The target is a Lipo-like protein from Cytophagales.

Target sequence: MTAVVQDSVTGTVAYRERIGLPPNAVLTVQLQDVTKQDAAATVVAATTVPTNGRQVPLPFSLRYDTLRIDRTNTYAVQARIEADGKLLFTNDAAYPVITRGNPKRVQMTVRRATE

Starting minibinder sequence: SVILYVKLAEELVDEIKAKGLSKEEAKKLRKKRVKEAKKKYGLTSNQLRTLLNVMETFVQKYFEKLQ

Backbone model:
Amino acid sequence: MTAVVQDSVTGTVAYRERIGLPPNAVLTVQLQDVTKQDAAATVVAATTVPTNGRQVPLPFSLRYDTLRIDRTNTYAVQARIEADGKLLFTNDAAYPVITRGNPKRVQMTVRRATE
Amino acid sequence: SVILYVKLAEELVDEIKAKGLSKEEAKKLRKKRVKEAKKKYGLTSNQLRTLLNVMETFVQKYFEKLQ
């Protein structure tokens, strides 16, 4: 193999709740193979983005190896925002990407995981 | 809602810890608890995916602390 062919899933992560992120919050976005609906996903690629005091919307760019993509499989992105080991936000909606006519750019809404 | 999935993930980790389960045994228990939750709460495929993701995050953190 003479070269690795990479592509990207890009987009934003935001939430509607009227609260700010603590400055040490970290965004993690994963590209997942979700073909098996009742099983844990296979993580194809991930990016970790320290927020460094920034607030939503948070942009991301998630590079992945195109050779890991099977066009008959289903892929989706998952996002979570964490601070101090605690889950603050994650998506509860599907964001399918790459295969089956799905886009490579998404605007993700995440939901509060705490009261 | 995500709060429910966090509660279920915390309960799963509590049981794994109490029984001293291995990673493989924990994986089997997670699969069992996911199936039960799907039936009990009538979860859609999207909700089930969210539950799986939250559970995996919590279980992974637990085993990372043991190293």
């Amino acid at each position: 193999m003479t070269a690795v062919v990479q592509d990207s899933v890009t987009g934003t992560v935001a939430y509607r709740e009227r609260i700010g992120l603590p400055p040490n919050a970290v965004l993690t976005v994963q590209l997942q193979d979700v073909t098996k609906q009742d099983a844990a996903a296979t993580v194809v690629a991930a990016t970790t983005v320290p927020t460094n005091g920034r607030q939503v919307p948070l942009p991301f760019s998630l590079r992945y190896d195109t050779l890991r993509i099977d066009r008959t499989n289903t892929y989706a992105v998952q996002a979570r925002i964490e601070a101090d080991g605690k889950l603050l936000f994650t998506n509860d909606a599907a964001y399918p990407v790459i295969t089956r006519g799905n886009p490579k750019r998404v605007q993700m809404t995440v939901r509060r995981a705490t009261e | 809602s995500v709060i429910l999935y966090v509660k279920l993930a915390e309960e799963l980790v509590d049981e794994i810890k109490a029984k001293g389960l291995s990673k493989e045994e924990a994986k089997k228990l997670r699969k069992k608890r996911v199936k039960e939750a799907k039936k009990k709460y009538g979860l859609t495929s999207n909700q089930l995916r969210t539950l799986l993701n939250v559970m995996e995050t919590f279980v992974q953190k637990y085993f990372e602390k043991l190293q």

All structures and outcomes described here are computed predictions, not experimental measurements.

Round 1 makes two mutations, I3N and K61Y, in the starting binder, our initial template. I3, in helix 1, packs against target T114 and E115, while K61, in helix 3, forms a salt bridge with target E82 and a hydrogen bond to the backbone of target G85. The pair ranks far lower, with no reliable binding pose. Lost nonpolar packing or lost charge pairing could each be responsible.

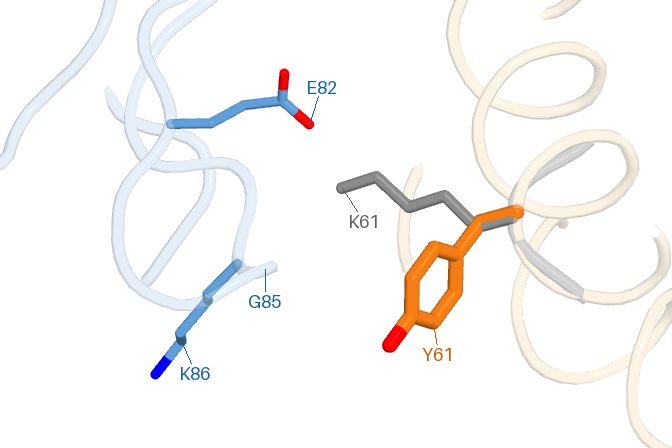
K61Y is laid onto the template's pose near target E82, G85 and K86, with the old side chain gray, the new one orange and target residues blue. Only one of the repeated predictions is pictured each time, with dashes for its possible hydrogen bonds; the text follows the consensus of the predictions, so the two can differ.

Round 2 combines K38E and R49Q. Binder K38, in helix 2, forms a salt bridge with target D38. Binder R49, in helix 3, rests on target V34 and hydrogen-bonds to the backbone of target K36 and A39. The calculation strongly disfavors the variant and cannot place it with confidence. Two positive charges disappear beside an acidic residue, and glutamine may be too short to reach arginine's backbone partners.

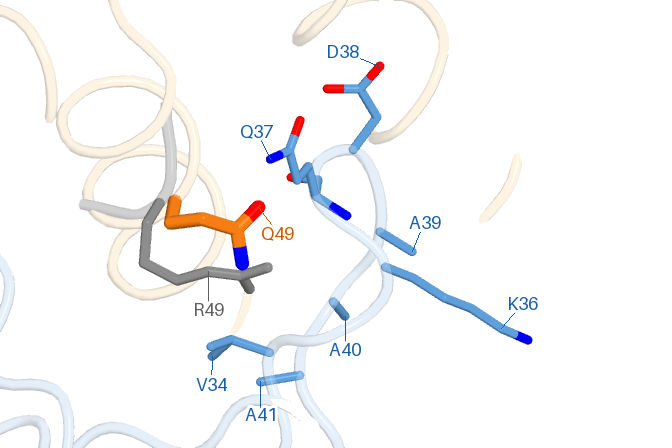
R49Q is overlaid on the template's pose beside target V34 and K36 through A41.

Round 3 tests V2W in helix 1, where the valine nestles against target T90, D92 and A113. It ranks far lower. No dependable pose emerges, perhaps because a site that suits a small branched side chain has no room for an indole ring.

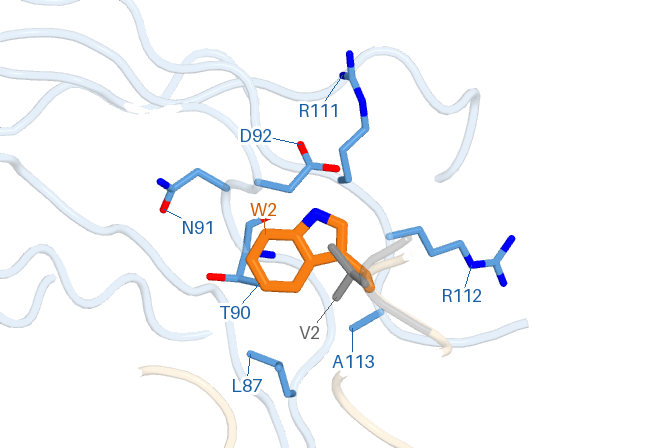
V2W is overlaid on the template's pose near target T90, D92 and A113.

Round 4 introduces L52W in helix 3, replacing a leucine that lies against target D38 and A39. This mutation is heavily disfavored. The tryptophan packs on target A40 instead, suggesting that it cannot fit the leucine's place along the loop.

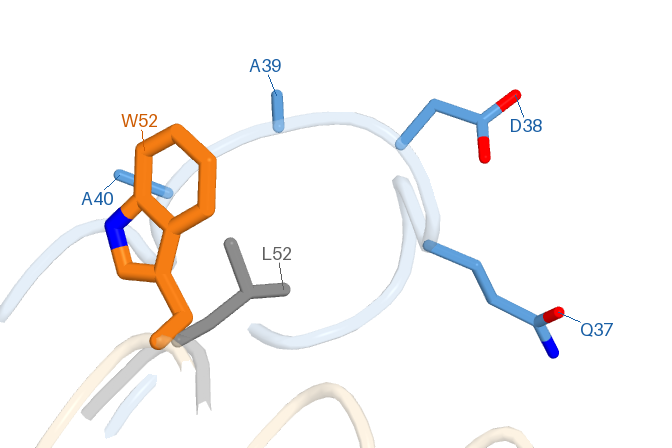
L52W appears beside target Q37, D38, A39 and A40.

Round 5 pairs R30M in helix 2 with E56A in helix 3. Both original residues only graze target A40. The ranking is essentially unchanged, and the template stays. The replacements also just brush A40, while binder T57 gains packing against target R80. These peripheral side chains seem to matter little.

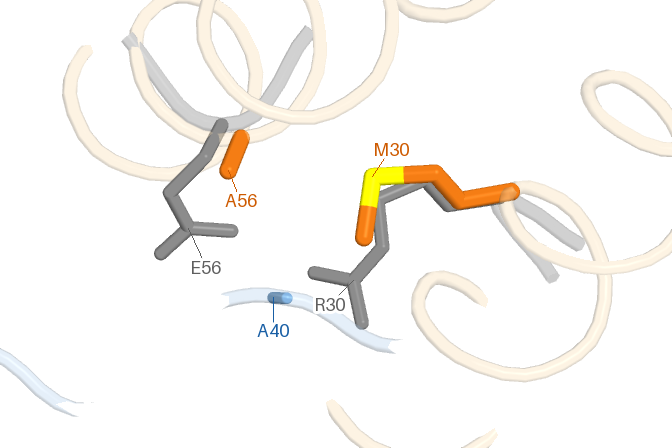
R30M and E56A are shown with target A40.

Round 6 tries L52Q, again replacing the leucine on target D38 and A39. The design drops far down the ranking. Its pose is uncertain, and since glutamine is close to leucine in size, the likely problem is a polar amide where nonpolar packing is needed.

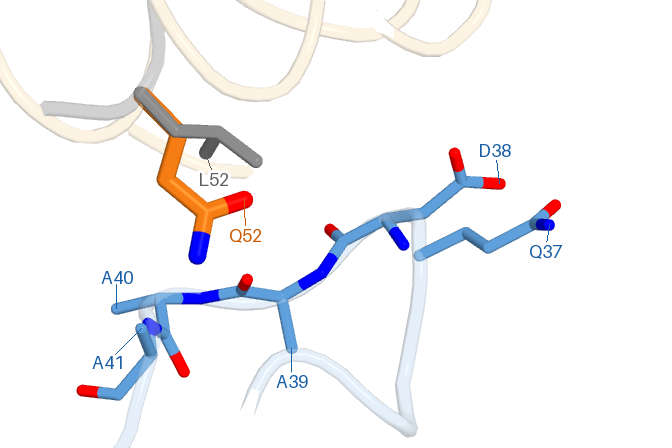
L52Q is overlaid on the template's pose along target Q37 through A41.

Round 7 joins V2E and L52Y, altering the valine on target T90, D92 and A113 and the leucine on target D38 and A39. Together they rank far lower, and no trustworthy pose results. Glutamate may be repelled by target D92, and tyrosine may be too bulky for the loop, but their effects cannot be separated.

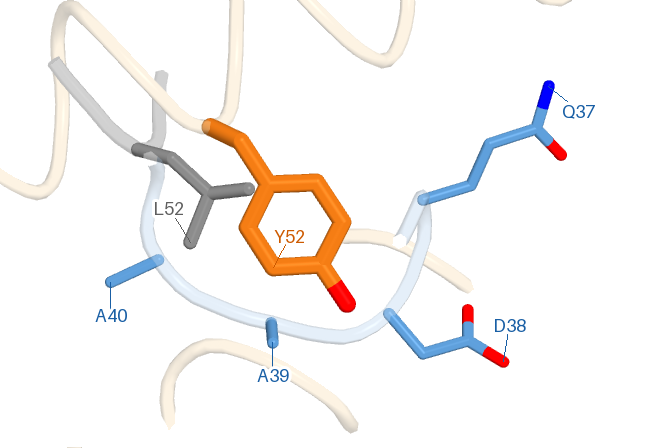
L52Y is shown beside target Q37 through A40.

Round 8 brings N53H and V54I to helix 3. Binder N53 hydrogen-bonds to target Q32 and packs on target Q78, and binder V54 contacts target L87. The calculation disfavors the pair by a wide margin, leaving the binding mode unresolved. Both replacements are larger, so either might crowd the target's strands, and histidine may not reproduce the hydrogen bond.

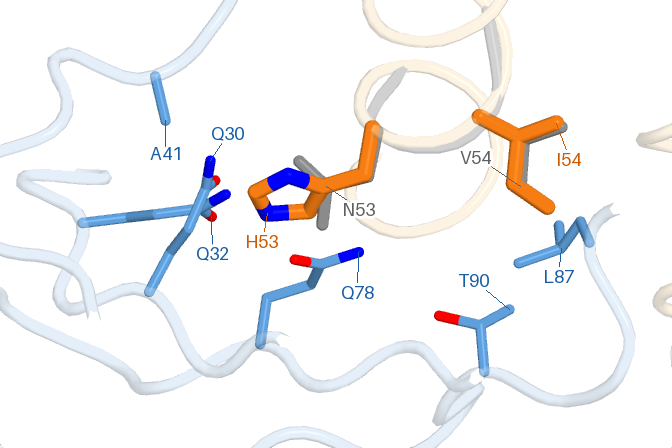
N53H and V54I are overlaid on the template's pose near target Q32, Q78 and L87.

Round 9 takes K38E alone, reversing the charge of the lysine paired with target D38. It ranks lower. The glutamate makes no lasting target contact, although binder T57 picks up packing on target R80. Repulsion between the two acids is a plausible cause. The larger fall in round 2 suggests that R49Q adds a penalty of its own.

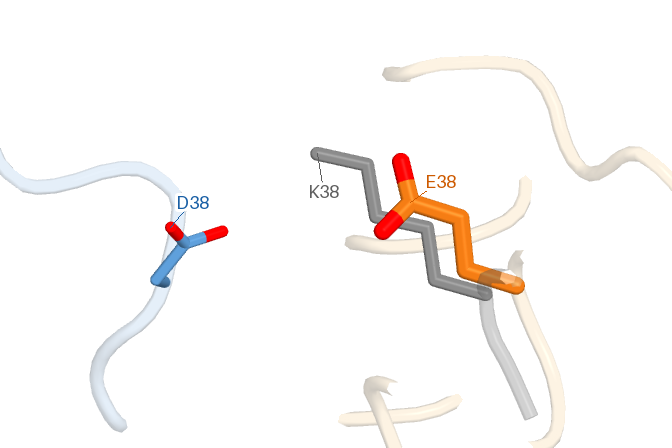
K38E in the binder is shown with target D38.

Round 10 places V2Y at the valine's site against target T90, D92 and A113. The result is strongly disfavored, with no convincing pose. As with tryptophan, an aromatic ring probably exceeds the available space.

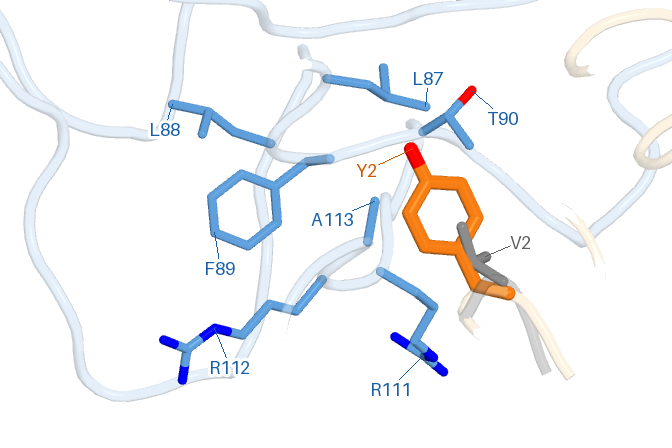
V2Y is overlaid on the template's pose near target T90, R111 and A113.

Round 11 makes T57Y in helix 3, where the threonine has only glancing contact with target R80 and E82. The calculation favors it, and this design becomes the template. The tyrosine packs on target R80, E82 and L87 and hydrogen-bonds to E82. Its ring apparently spans a gap that threonine leaves open, covering the nonpolar parts of these side chains while offering a hydroxyl to the carboxylate.

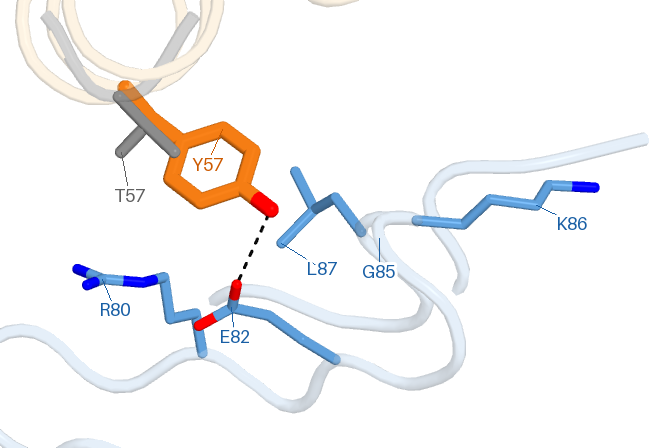
T57Y is shown among target R80, E82, G85, K86 and L87.

Round 12 adds S45A and L48M to helix 3 of the new template. Binder S45 skims target Q37, and binder L48 packs on target D38. The variant ranks about level and is not kept. Alanine has no persistent contact and methionine only brushes D38, so this edge of the interface appears forgiving.

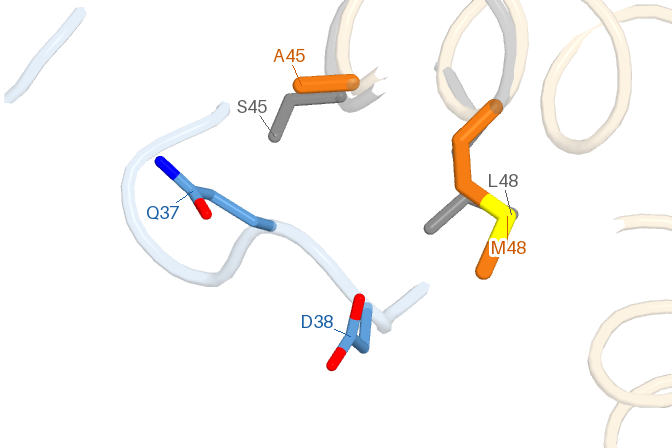
S45A and L48M are shown beside target Q37 and D38.

Round 13 examines L52I at the leucine's contact with target D38 and A39. The calculation shows no real preference, so leucine stays. Isoleucine keeps both contacts, and binder N46 gains packing on target A94. Set beside tryptophan and glutamine, this suggests that position 52 needs a medium-sized aliphatic side chain, with the branching less important.

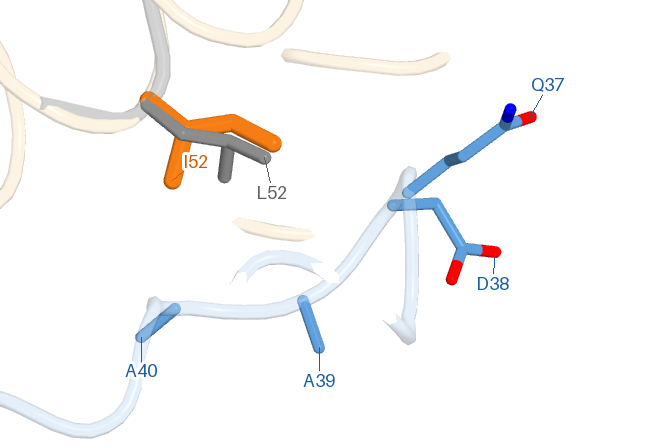
L52I appears against target Q37 through A40.

Round 14 combines N53D and F58Y in helix 3. Binder N53 has its hydrogen bond to target Q32 and its packing on Q78, whereas binder F58 lightly touches target L87. This pair is disfavored. Aspartate only grazes target Q32, Q78 and R80, and tyrosine's contact with L87 remains marginal. The lost hydrogen bond is the likelier cause, since aspartate lacks asparagine's donor group, but neither mutation is tested alone.

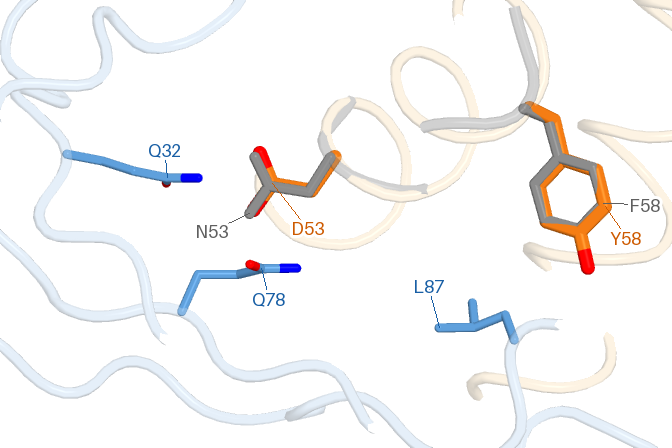
N53D and F58Y are shown with target Q32, Q78 and L87.

Round 15 couples R30I with L52I. The arginine is at the fringe of target A40, and the leucine sits on target D38 and A39. The ranking hardly moves, and neither mutation is retained. Binder I30 makes no stable contact, while I52 preserves the packing, again suggesting that position 30 contributes little.

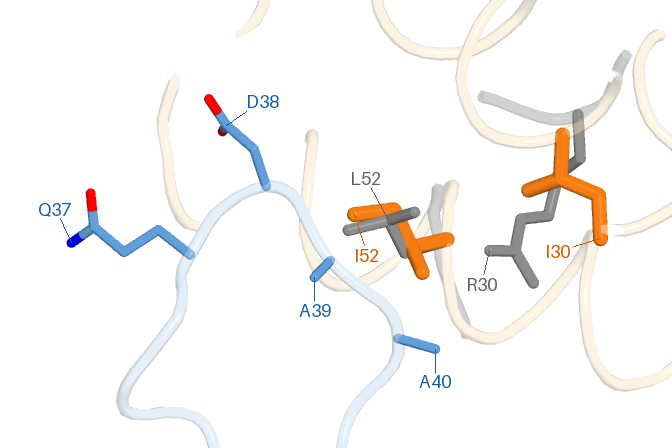
L52I and R30I are shown with target Q37 through A40.

Round 16 tests K27A with L52I. Binder K27, in helix 2, has no regular target partner, while L52 rests on target D38 and A39. The variant ranks alongside the template, which is kept. Alanine likewise stays clear of the target, and isoleucine packs on D38 alone, a difference that seems to cost little.

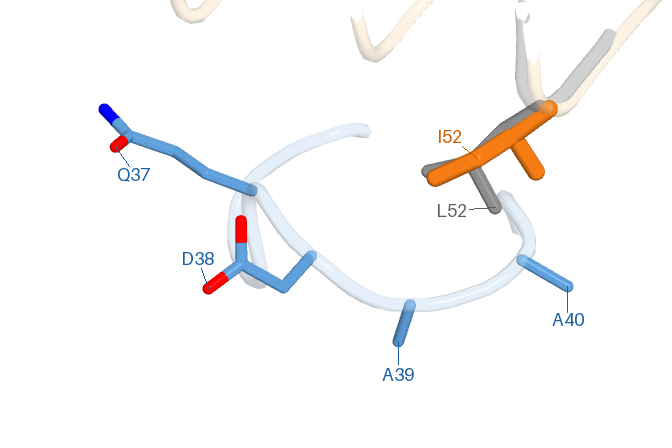
L52I is drawn next to target Q37, D38, A39 and A40.

Round 17 introduces K38Y in helix 2 and N46V in helix 3. In the current template, binder K38 only just reaches target D38, and binder N46 only just reaches target A94. The pair ranks higher, and both mutations are adopted. Tyrosine forms no consistent target contact, but valine packs on target A93 and A94. Matching a small nonpolar side chain to two alanines is the likely benefit, though no variant isolates it. Position 38 evidently can do without lysine here, so the trouble with glutamate may lie in its negative charge.

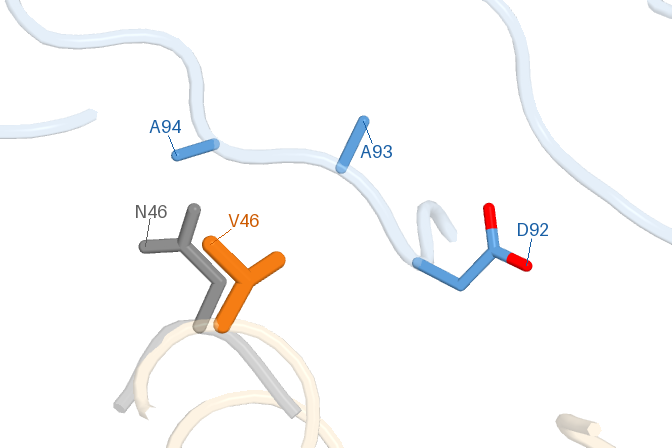
N46V is shown against target D92, A93 and A94.

The best design carries K38Y, N46V and T57Y. It ranks far higher than the starting binder, and its interface is predicted with confidence.

Final sequence: SVILYVKLAEELVDEIKAKGLSKEEAKKLRKKRVKEAYKKYGLTSVQLRTLLNVMEYFVQKYFEKLQ

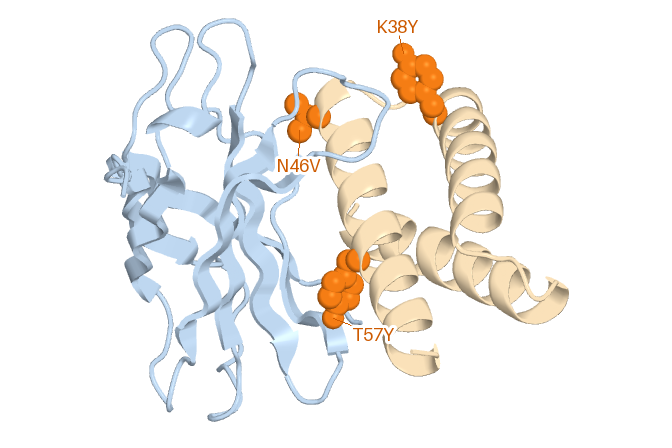
The whole final complex is shown with the target pale blue, the binder pale orange and the side chains that differ from the start as orange spheres.

Against this target, the predictions favor an interface carried by binder helix 3 and the beginning of helix 1. They favor compact nonpolar side chains in three places: V2 against target T90, D92 and A113; leucine or isoleucine at position 52 against target D38 and A39; and probably V46 against target A93 and A94. At position 57 they reward tyrosine, which covers target R80, E82 and L87 and hydrogen-bonds to E82.

The modelled interface also retains I3 on target T114 and E115, L48 on target D38 and T50 on target D92. Its other hydrogen bonds run from R49 to the backbone of target K36, Q37 and A39, from N53 to target Q32, and from K61 to the backbone of target G85. Keeping I3, R49, N53 and K61 is prudent, although each is changed only as part of a pair.

The predictions argue against large aromatics at positions 2 and 52, a polar amide at 52, and a negative charge at binder position 38 near target D38. Binder positions 27, 30, 45, 48 and 56 appear tolerant of the substitutions tried.